# Mutations in a minibinder against a staphylococcal EIIB domain

The target was the PTS EIIB type-1 domain of the MurNAc-GlcNAc-specific EIIBC component of the Staphylococcus aureus PTS system: QQLAERIIAAVGGMDNIDSVMNCMTRVRIKVLDENKVDDQELRHIDGVMGVIHDERIQVVVGPGTVNKVANHMAELSGVKLGD

The starting design was a helical minibinder of 64 residues: SSEDEEEAEIEAMANDLVDTINELEKNGHGDPKTLKKIVKAFPPKVKEKLEKRGDEKILRIAYA

Predicted starting complex, target first:
């Protein structure tokens, strides 16, 4: 729960999130304004193993956690998972 | 069989681990401590799979 909230804050808040999806170990976040993403804060979150900047912000959280985090982020942000 | 399903899952994790490491290195975040942490977070069978495949980059990270 707290992991999802911290990631949302670090990427500029729920209003900055366009979509959330997940793969095996990563949460993939499409943001509206990349300038609002605090990469340093994101990488310091307990449970975040790495951050990859691509078309999406990809947060590596590991294989046991990813589904829960992605679902919580989608729920908290009001976006559909996989949009 | 269930052994085939487990092997497919291990293979998928092995591919994802290699992809993740390669992508982190491309982004400038491939320092040895970070990569070692990530390798350790995956199940031991994933490391065994990569060792059997002869993935020399992963082997150097795991044992460095």
């Amino acid at each position: 729960q707290q992991l999802a909230e911290r990631i949302i804050a670090a990427v500029g808040g729920m209003d900055n999130i366009d979509s959330v999806m997940n793969c095996m170990t990563r949460v993939r976040i499409k943001v509206l304004d990349e300038n609002k993403v605090d990469d340093q804060e994101l990488r310091h979150i307990d449970g975040v193993m790495g951050v990859i900047h691509d078309e999406r912000i990809q947060v590596v959280v590991g294989p046991g956690t990813v589904n829960k985090v992605a679902n919580h982020m989608a729920e908290l942000s009001g976006v559909k998972l996989g949009d | 069989s269930s052994e085939d399903e487990e092997e497919a899952e291990i293979e998928a994790m092995a591919n994802d681990l290699v992809d993740t490491i390669n992508e982190l290195e491309k982004n400038g975040h491939g320092d040895p401590k970070t990569l070692k942490k990530i390798v350790k977070a995956f199940p031991p069978k994933v490391k065994e799979k990569l060792e059997k495949r002869g993935d020399e980059k992963i082997l150097r990270i795991a044992y460095a």

Binding was never measured; all structures and outcomes were computed.

The target site combined hydrophobic strand residues (Met49, Ile52, Val60), loop residues (Met24, Thr25, Pro63) and the positively charged Arg26 and Arg43. The binder's first helix reached from target Met24 past Arg26 to Ile52, while its second covered target Met49. Each candidate was made from and compared with the baseline, the best design so far.

## Serine 2 to asparagine, histidine 29 to valine

By the model's reckoning, the Asn2/Val29 candidate bound about as well as the baseline, which was kept. Binder position 2 made no lasting contact in either form. In the binder's loop, His29 had packed against and hydrogen-bonded to target Arg43, whereas valine only grazed target Val51 and Ile52. New contacts from binder Thr20 may have compensated.

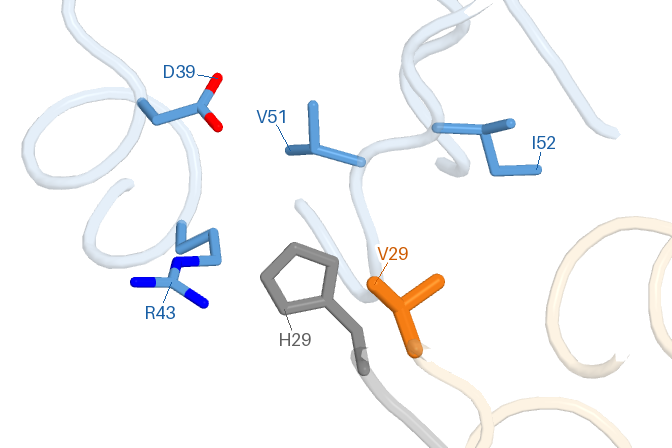
Histidine 29 to valine near target Arg43, Val51 and Ile52, with the old side chain gray, the new orange and target residues blue. These views use one predicted model apiece and draw its polar contacts as dashes; some don't hold up in repeat predictions, and the text doesn't count them.

## Glutamate 23 to tryptophan, asparagine 27 to leucine

Built from the baseline, the Trp23/Leu27 candidate was predicted to be the weaker binder. On the first helix, Glu23 had formed a salt bridge with target Arg26 and rested against Ile52, while binder Asn27 brushed target Ile52 and His53. The candidate could not be placed reliably, so the lost charge was only a possible cause.

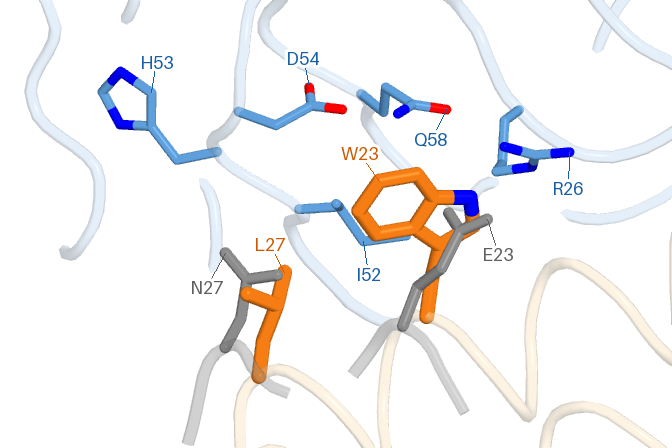
Glutamate 23 to tryptophan and asparagine 27 to leucine, with target Arg26, Ile52 and His53.

## Threonine 20 to phenylalanine, threonine 34 to isoleucine

With Phe20 and Ile34, the modelled complex weakened, and its geometry became uncertain. Binder Thr20 had hydrogen-bonded to target Arg26 and packed against Val60; binder Thr34, on the second helix, had scarcely reached target Met49. Threonine's hydroxyl and methyl groups plausibly suited the mixed surface opposite position 20 better than a large ring.

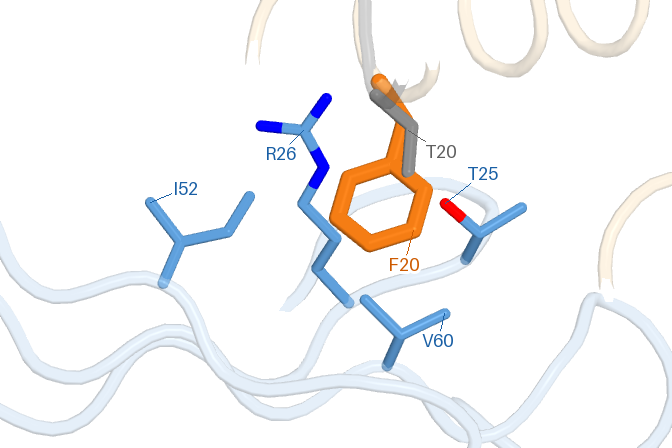
Threonine 20 to phenylalanine, with target Thr25, Arg26 and Val60.

## Isoleucine 21 to valine, lysine 37 to arginine

The Val21/Arg37 pair was a predicted improvement and became the baseline. Binder position 21 stayed off the interface. On the second helix, Lys37 had lacked a steady partner, but arginine lay against target Met49. Its broad guanidinium group may pack well on methionine, although the two mutations were not tested separately.

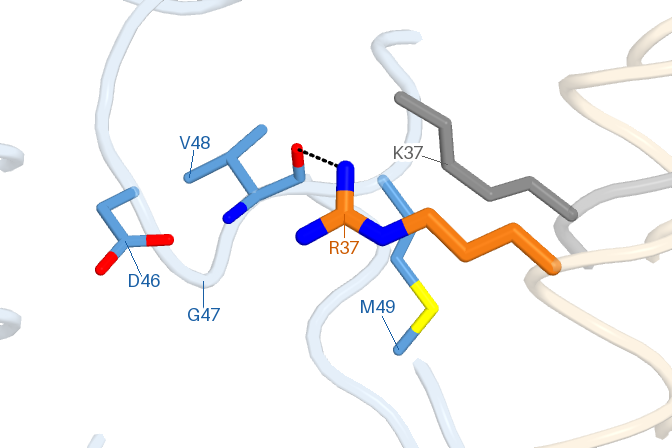
Lysine 37 to arginine, with target Asp46, Val48 and Met49.

## Leucine 24 to glutamine, arginine 37 to methionine

Introduced into the baseline, Gln24 and Met37 produced a large loss in predicted binding. Binder Leu24, on the first helix, had packed against target Ile52, and binder Arg37 against target Met49. No dependable arrangement emerged, though a polar amide would be a poor substitute for leucine on a hydrophobic strand.

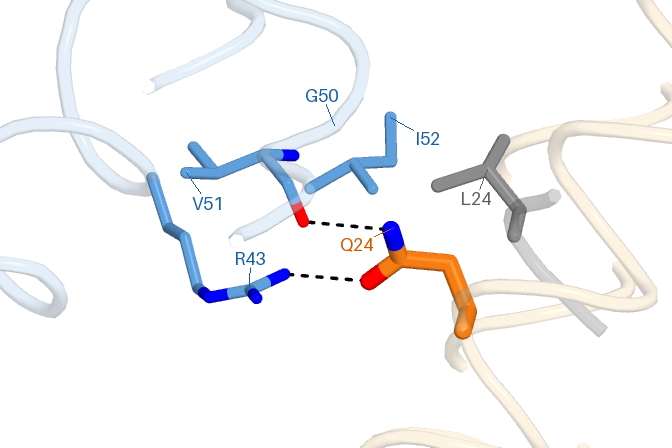
Leucine 24 to glutamine, with target Gly50, Val51 and Ile52.

## Alanine 12 to valine, arginine 37 to asparagine

Relative to the baseline, computed binding deteriorated with Val12 and Asn37. Binder Ala12 had touched target Met24, and binder Arg37 target Met49; the new contacts could not be resolved. Valine's branching, which favors helices less than alanine does, was one possible cost.

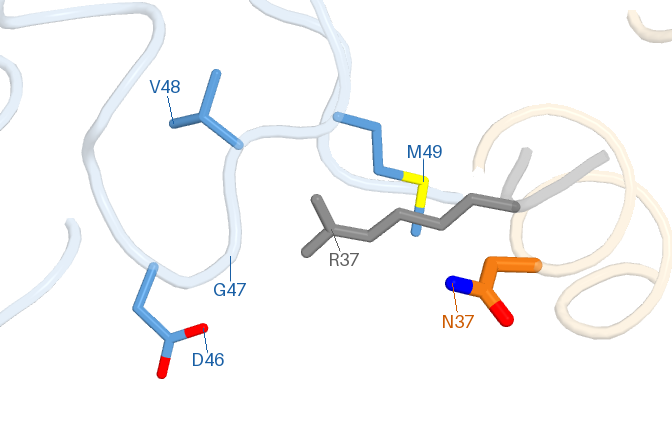
Arginine 37 to asparagine, with target Asp46, Val48 and Met49.

## Threonine 20 to aspartate, alanine 41 to tyrosine

The model judged the Asp20/Tyr41 candidate a weaker binder than the baseline. Binder Asp20 gained a salt bridge with target Arg26 and a hydrogen bond to Thr25, but lost threonine's packing, including that on target Val60. Binder Tyr41 met target Met24 and Pro63, whereas alanine had sat on Met49. The binder shifted, and further new salt bridges apparently could not repay the disturbed packing.

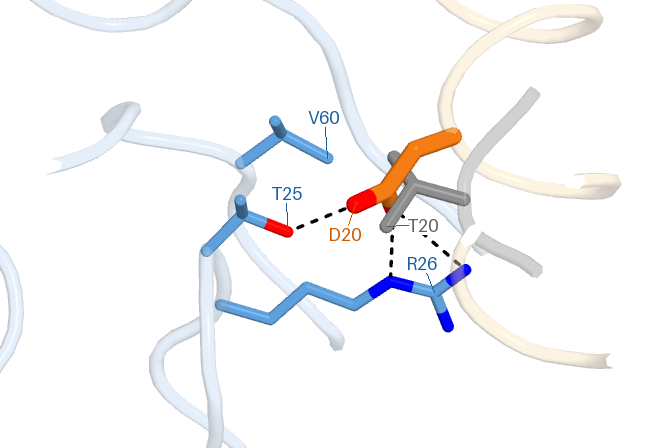
Threonine 20 to aspartate, with target Thr25, Arg26 and Val60.

## Alanine 12 to valine, methionine 13 to phenylalanine, aspartate 16 to leucine

Derived from the baseline, this candidate was predicted to bind far more weakly. All three original residues had packed against target Met24, and binder Asp16 had also engaged the target's Thr25 backbone and Arg26 charge. Leucine can supply neither polar interaction, a plausible explanation although the new placement was unreliable.

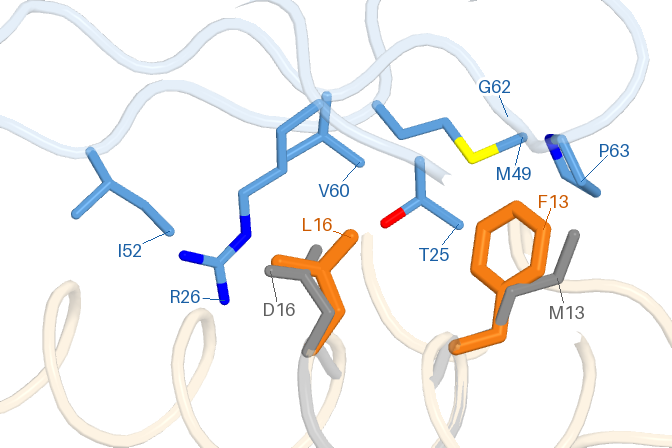
Aspartate 16 to leucine and methionine 13 to phenylalanine near target Thr25 and Arg26, with the old binder overlaid on the new pose.

## Threonine 20 to glutamate, histidine 29 to tyrosine, threonine 34 to tryptophan

Owing to these mutations, the predicted complex weakened greatly and had no well-defined orientation. Each enlarged a binder side chain: Thr20 beside target Thr25, Arg26 and Val60, His29 beside target Arg43, and Thr34 near target Met49. Crowding was possible, but no single mutation could be blamed.

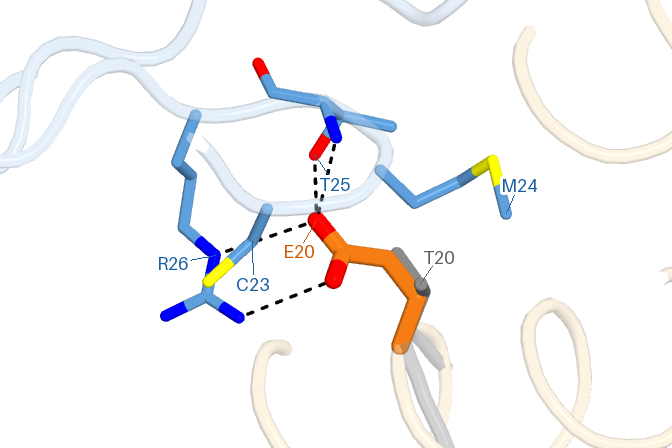
Threonine 20 to glutamate near target Thr25 and Arg26, with the old binder overlaid on the new pose.

## Alanine 12 to phenylalanine, aspartate 16 to threonine

The Phe12/Thr16 pair was a predicted setback. It added bulk where binder Ala12 had met target Met24 and removed the charge that paired binder Asp16 with target Arg26. The structure was too uncertain to interpret, but the result again suggested a role for that salt bridge.

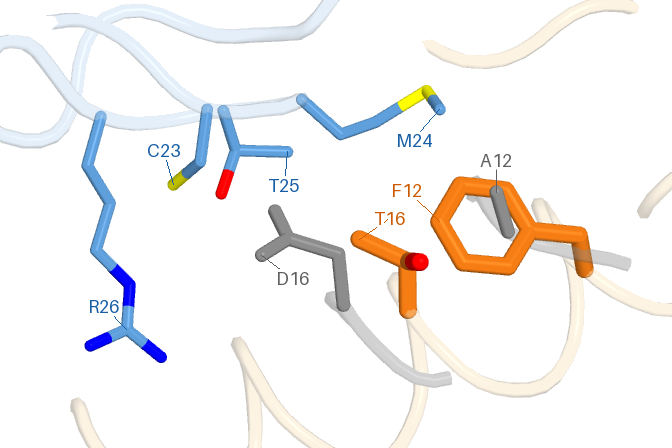
Aspartate 16 to threonine and alanine 12 to phenylalanine, with target Met24, Thr25 and Arg26.

## Asparagine 27 to glutamine, phenylalanine 42 to histidine

Placed in the baseline, Gln27 and His42 produced a gain in predicted binding and were carried forward. Binder Gln27 kept asparagine's contact with target Ile52 and its hydrogen bond to the His53 backbone, and added packing on His53, perhaps through its extra methylene. The binder's loop residue His42 retained phenylalanine's contact with target Thr25 but not Pro63. Either mutation could have contributed.

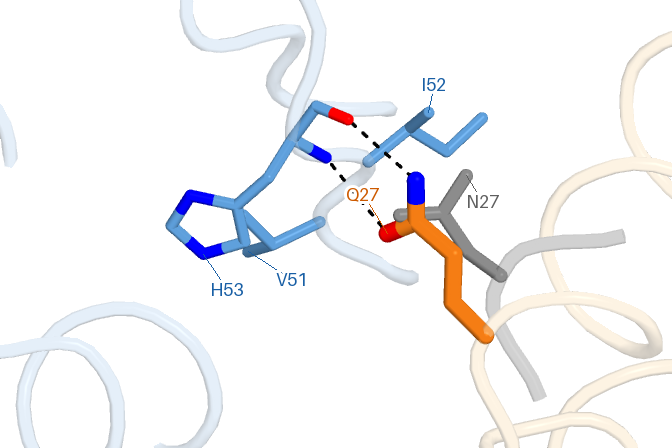
Asparagine 27 to glutamine, with target Val51, Ile52 and His53.

## Glutamine 27 to phenylalanine, threonine 34 to isoleucine, isoleucine 38 to valine

Against the new baseline, this candidate's modelled binding declined. Binder Phe27 packed against target Ile52 and Asp54 but could not make glutamine's hydrogen bond to the His53 backbone. Binder Ile34 remained peripheral, and Val38 still met target Met49 and Val60. Hydrogen bonds to target Arg43 and the Thr25 side chain also disappeared, so polar losses may have outweighed new contacts.

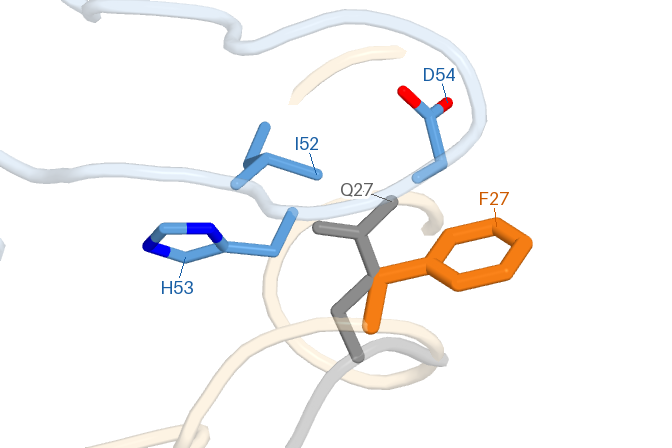
Glutamine 27 to phenylalanine near target Ile52, His53 and Asp54, with the old binder overlaid on the new pose.

## Methionine 13 to phenylalanine, arginine 37 to asparagine

In the model, the Phe13/Asn37 candidate bound about as well as the baseline and was not adopted. Binder Phe13 kept methionine's contacts with target Met24 and Pro63 and added Thr25. Binder Asn37 still touched target Met49 but lost the salt bridge to Asp46 and hydrogen bond to the Val48 backbone that arginine made in this baseline. The effects may have cancelled, or both been small.

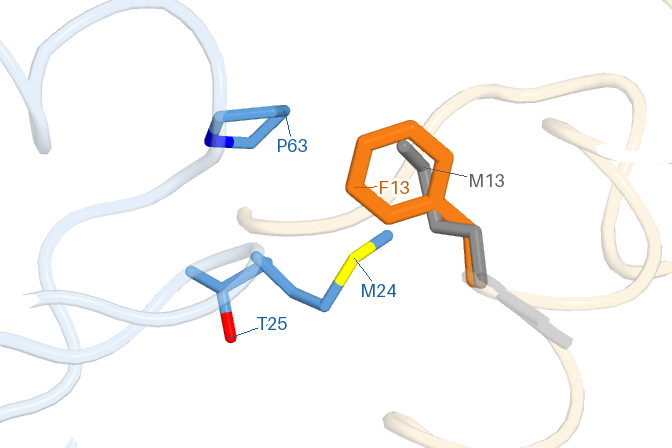
Methionine 13 to phenylalanine, with target Met24, Thr25 and Pro63.

## Methionine 13 to valine, glutamine 27 to serine

Made from the baseline, the Val13/Ser27 candidate was expected to bind more weakly. Binder Val13 only skimmed target Met24 and lost Pro63, while binder Ser27 gave up target Ile52 and His53. Both side chains appeared too short to reach their partners.

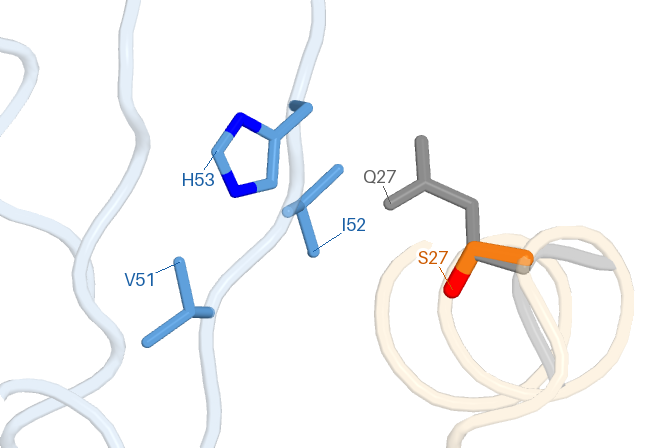
Glutamine 27 to serine, with target Val51, Ile52 and His53.

## Glutamate 9 to methionine, lysine 47 to isoleucine, leucine 50 to methionine

With Met9, Ile47 and Met50, the predicted complex strengthened, and this candidate became the baseline. Neither position 9 on the binder's first helix nor positions 47 and 50 on its third contacted the target steadily, before or after. Binder Ala12 regained target Met24, but the contacts did not otherwise explain the gain.

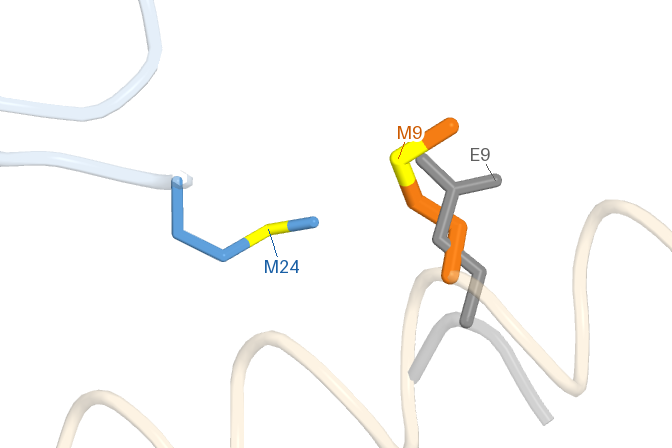
Glutamate 9 to methionine, with target Met24.

## Histidine 29 to glutamine, alanine 41 to serine

The Gln29/Ser41 pair was predicted to be roughly neutral, and the baseline stood. Binder Gln29 still packed against target Arg43 but hydrogen-bonded to the Val51 backbone instead, possibly an even exchange. Binder Ser41, nearly as small as alanine, preserved the contact with target Met49.

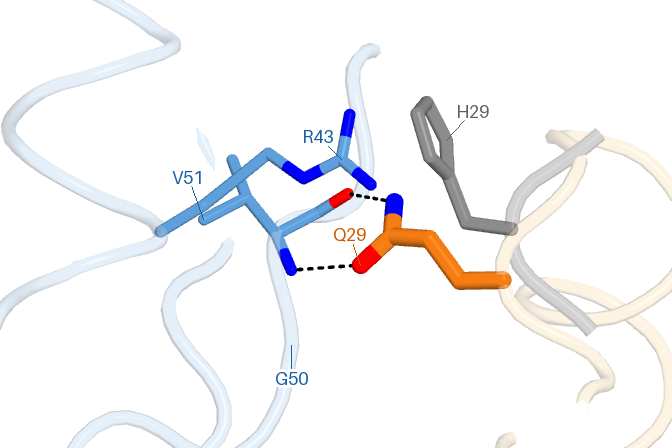
Histidine 29 to glutamine, with target Arg43, Gly50 and Val51.

## Serine 1 to methionine, glutamine 27 to asparagine

Introduced into the baseline, Met1 and Asn27 produced a large loss in computed binding. Binder position 1 had no stable contact either way. Binder Asn27 kept the hydrogen bond to the target His53 backbone but no longer packed against Ile52 or His53. Binder Met13 and Glu23 lost target Pro63 and Ile52, respectively, although Glu23 regained its salt bridge to target Arg26. Reduced packing was a plausible cause.

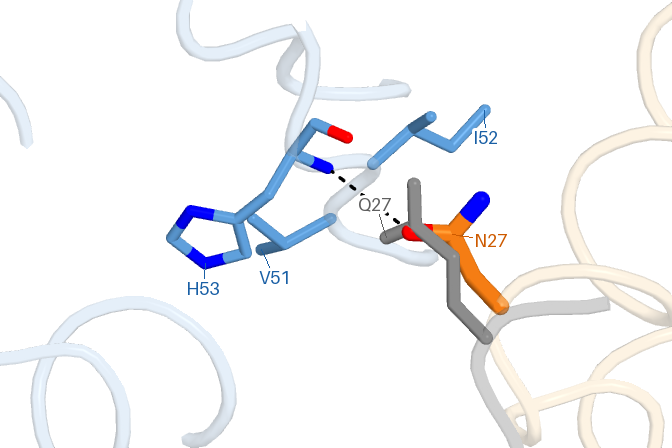
Glutamine 27 to asparagine, with target Val51, Ile52 and His53.

## Aspartate 16 to tyrosine, threonine 20 to tryptophan

Relative to the baseline, predicted binding deteriorated sharply with Tyr16 and Trp20. Binder Asp16 and Thr20 had both held target Arg26, by a salt bridge and a hydrogen bond respectively. Two bulky aromatic groups probably could not reproduce that arrangement, and no credible placement was found.

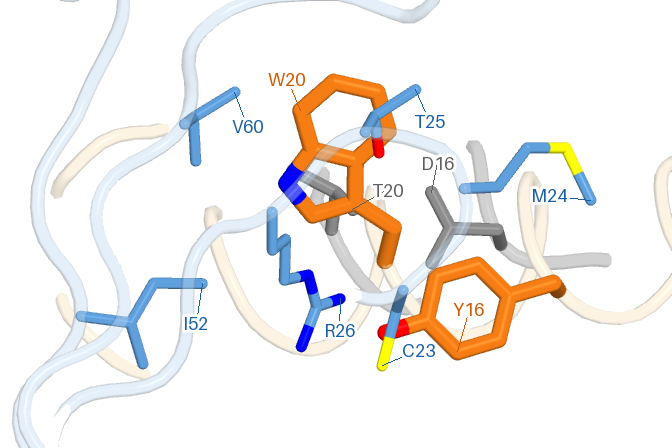
Threonine 20 to tryptophan and aspartate 16 to tyrosine, with target Met24, Arg26 and Val60.

## Leucine 24 to valine, glutamine 27 to tyrosine, isoleucine 38 to phenylalanine

By the model's reckoning, this candidate was a far weaker binder than the baseline. Binder Val24 and Tyr27 only grazed target Ile52, against which their predecessors had packed. Binder Phe38 kept target Met49 and Val60 and added Thr25 and Gly62, but the salt bridge from binder Asp16 to target Arg26 was lost. The ring's wider reach apparently did not offset these losses.

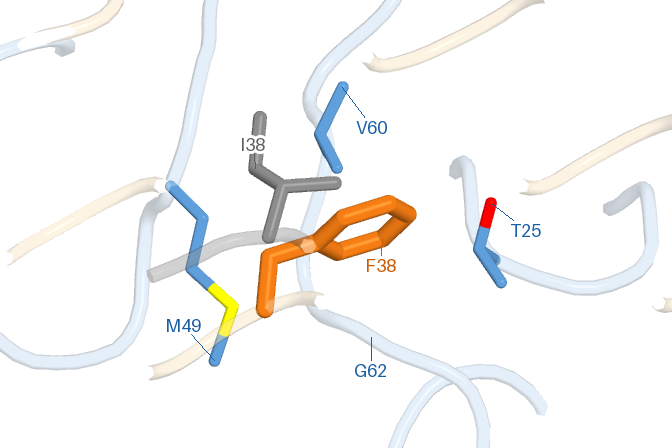
Isoleucine 38 to phenylalanine, with target Thr25, Met49, Val60 and Gly62.

## The resulting design and the target's preferences

The best design was the candidate that introduced Met9, Ile47 and Met50: SSEDEEEAMIEAMANDLVDTVNELEKQGHGDPKTLKRIVKAHPPKVIEKMEKRGDEKILRIAYA

It also carried Val21, Gln27, Arg37 and His42. Its predicted binding was far better than the starting design's, with moderate confidence in the modelled interface.

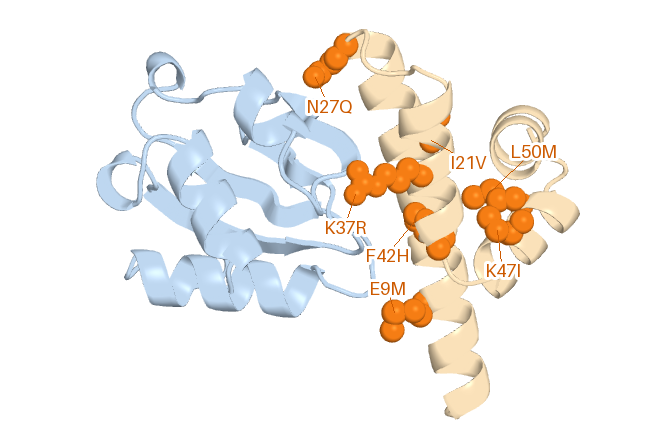
The final complex, with the target pale blue, the binder pale orange and side chains differing from the start as orange spheres.

Because mutations came in groups, preferences at single positions remained inferences. On the binder's first helix, the predictions favored aspartate at 16 and compact threonine at 20 facing target Arg26, with a sizeable hydrophobic residue at 13 over target Met24 and Pro63. Around target Ile52, they favored binder Glu23, Leu24 and Gln27, the last long enough to pack while hydrogen-bonding to the target His53 backbone.

On the second helix, they favored Arg37, Ile38 and a small residue at 41 over target Met49, although a candidate with Asn37 held level. Binder loop position 29 appeared tolerant of valine and glutamine. The predictions disfavored candidates that removed the charge at binder position 16, put bulky or acidic residues at 20, shortened or polarized 24, or made 27 shorter or aromatic.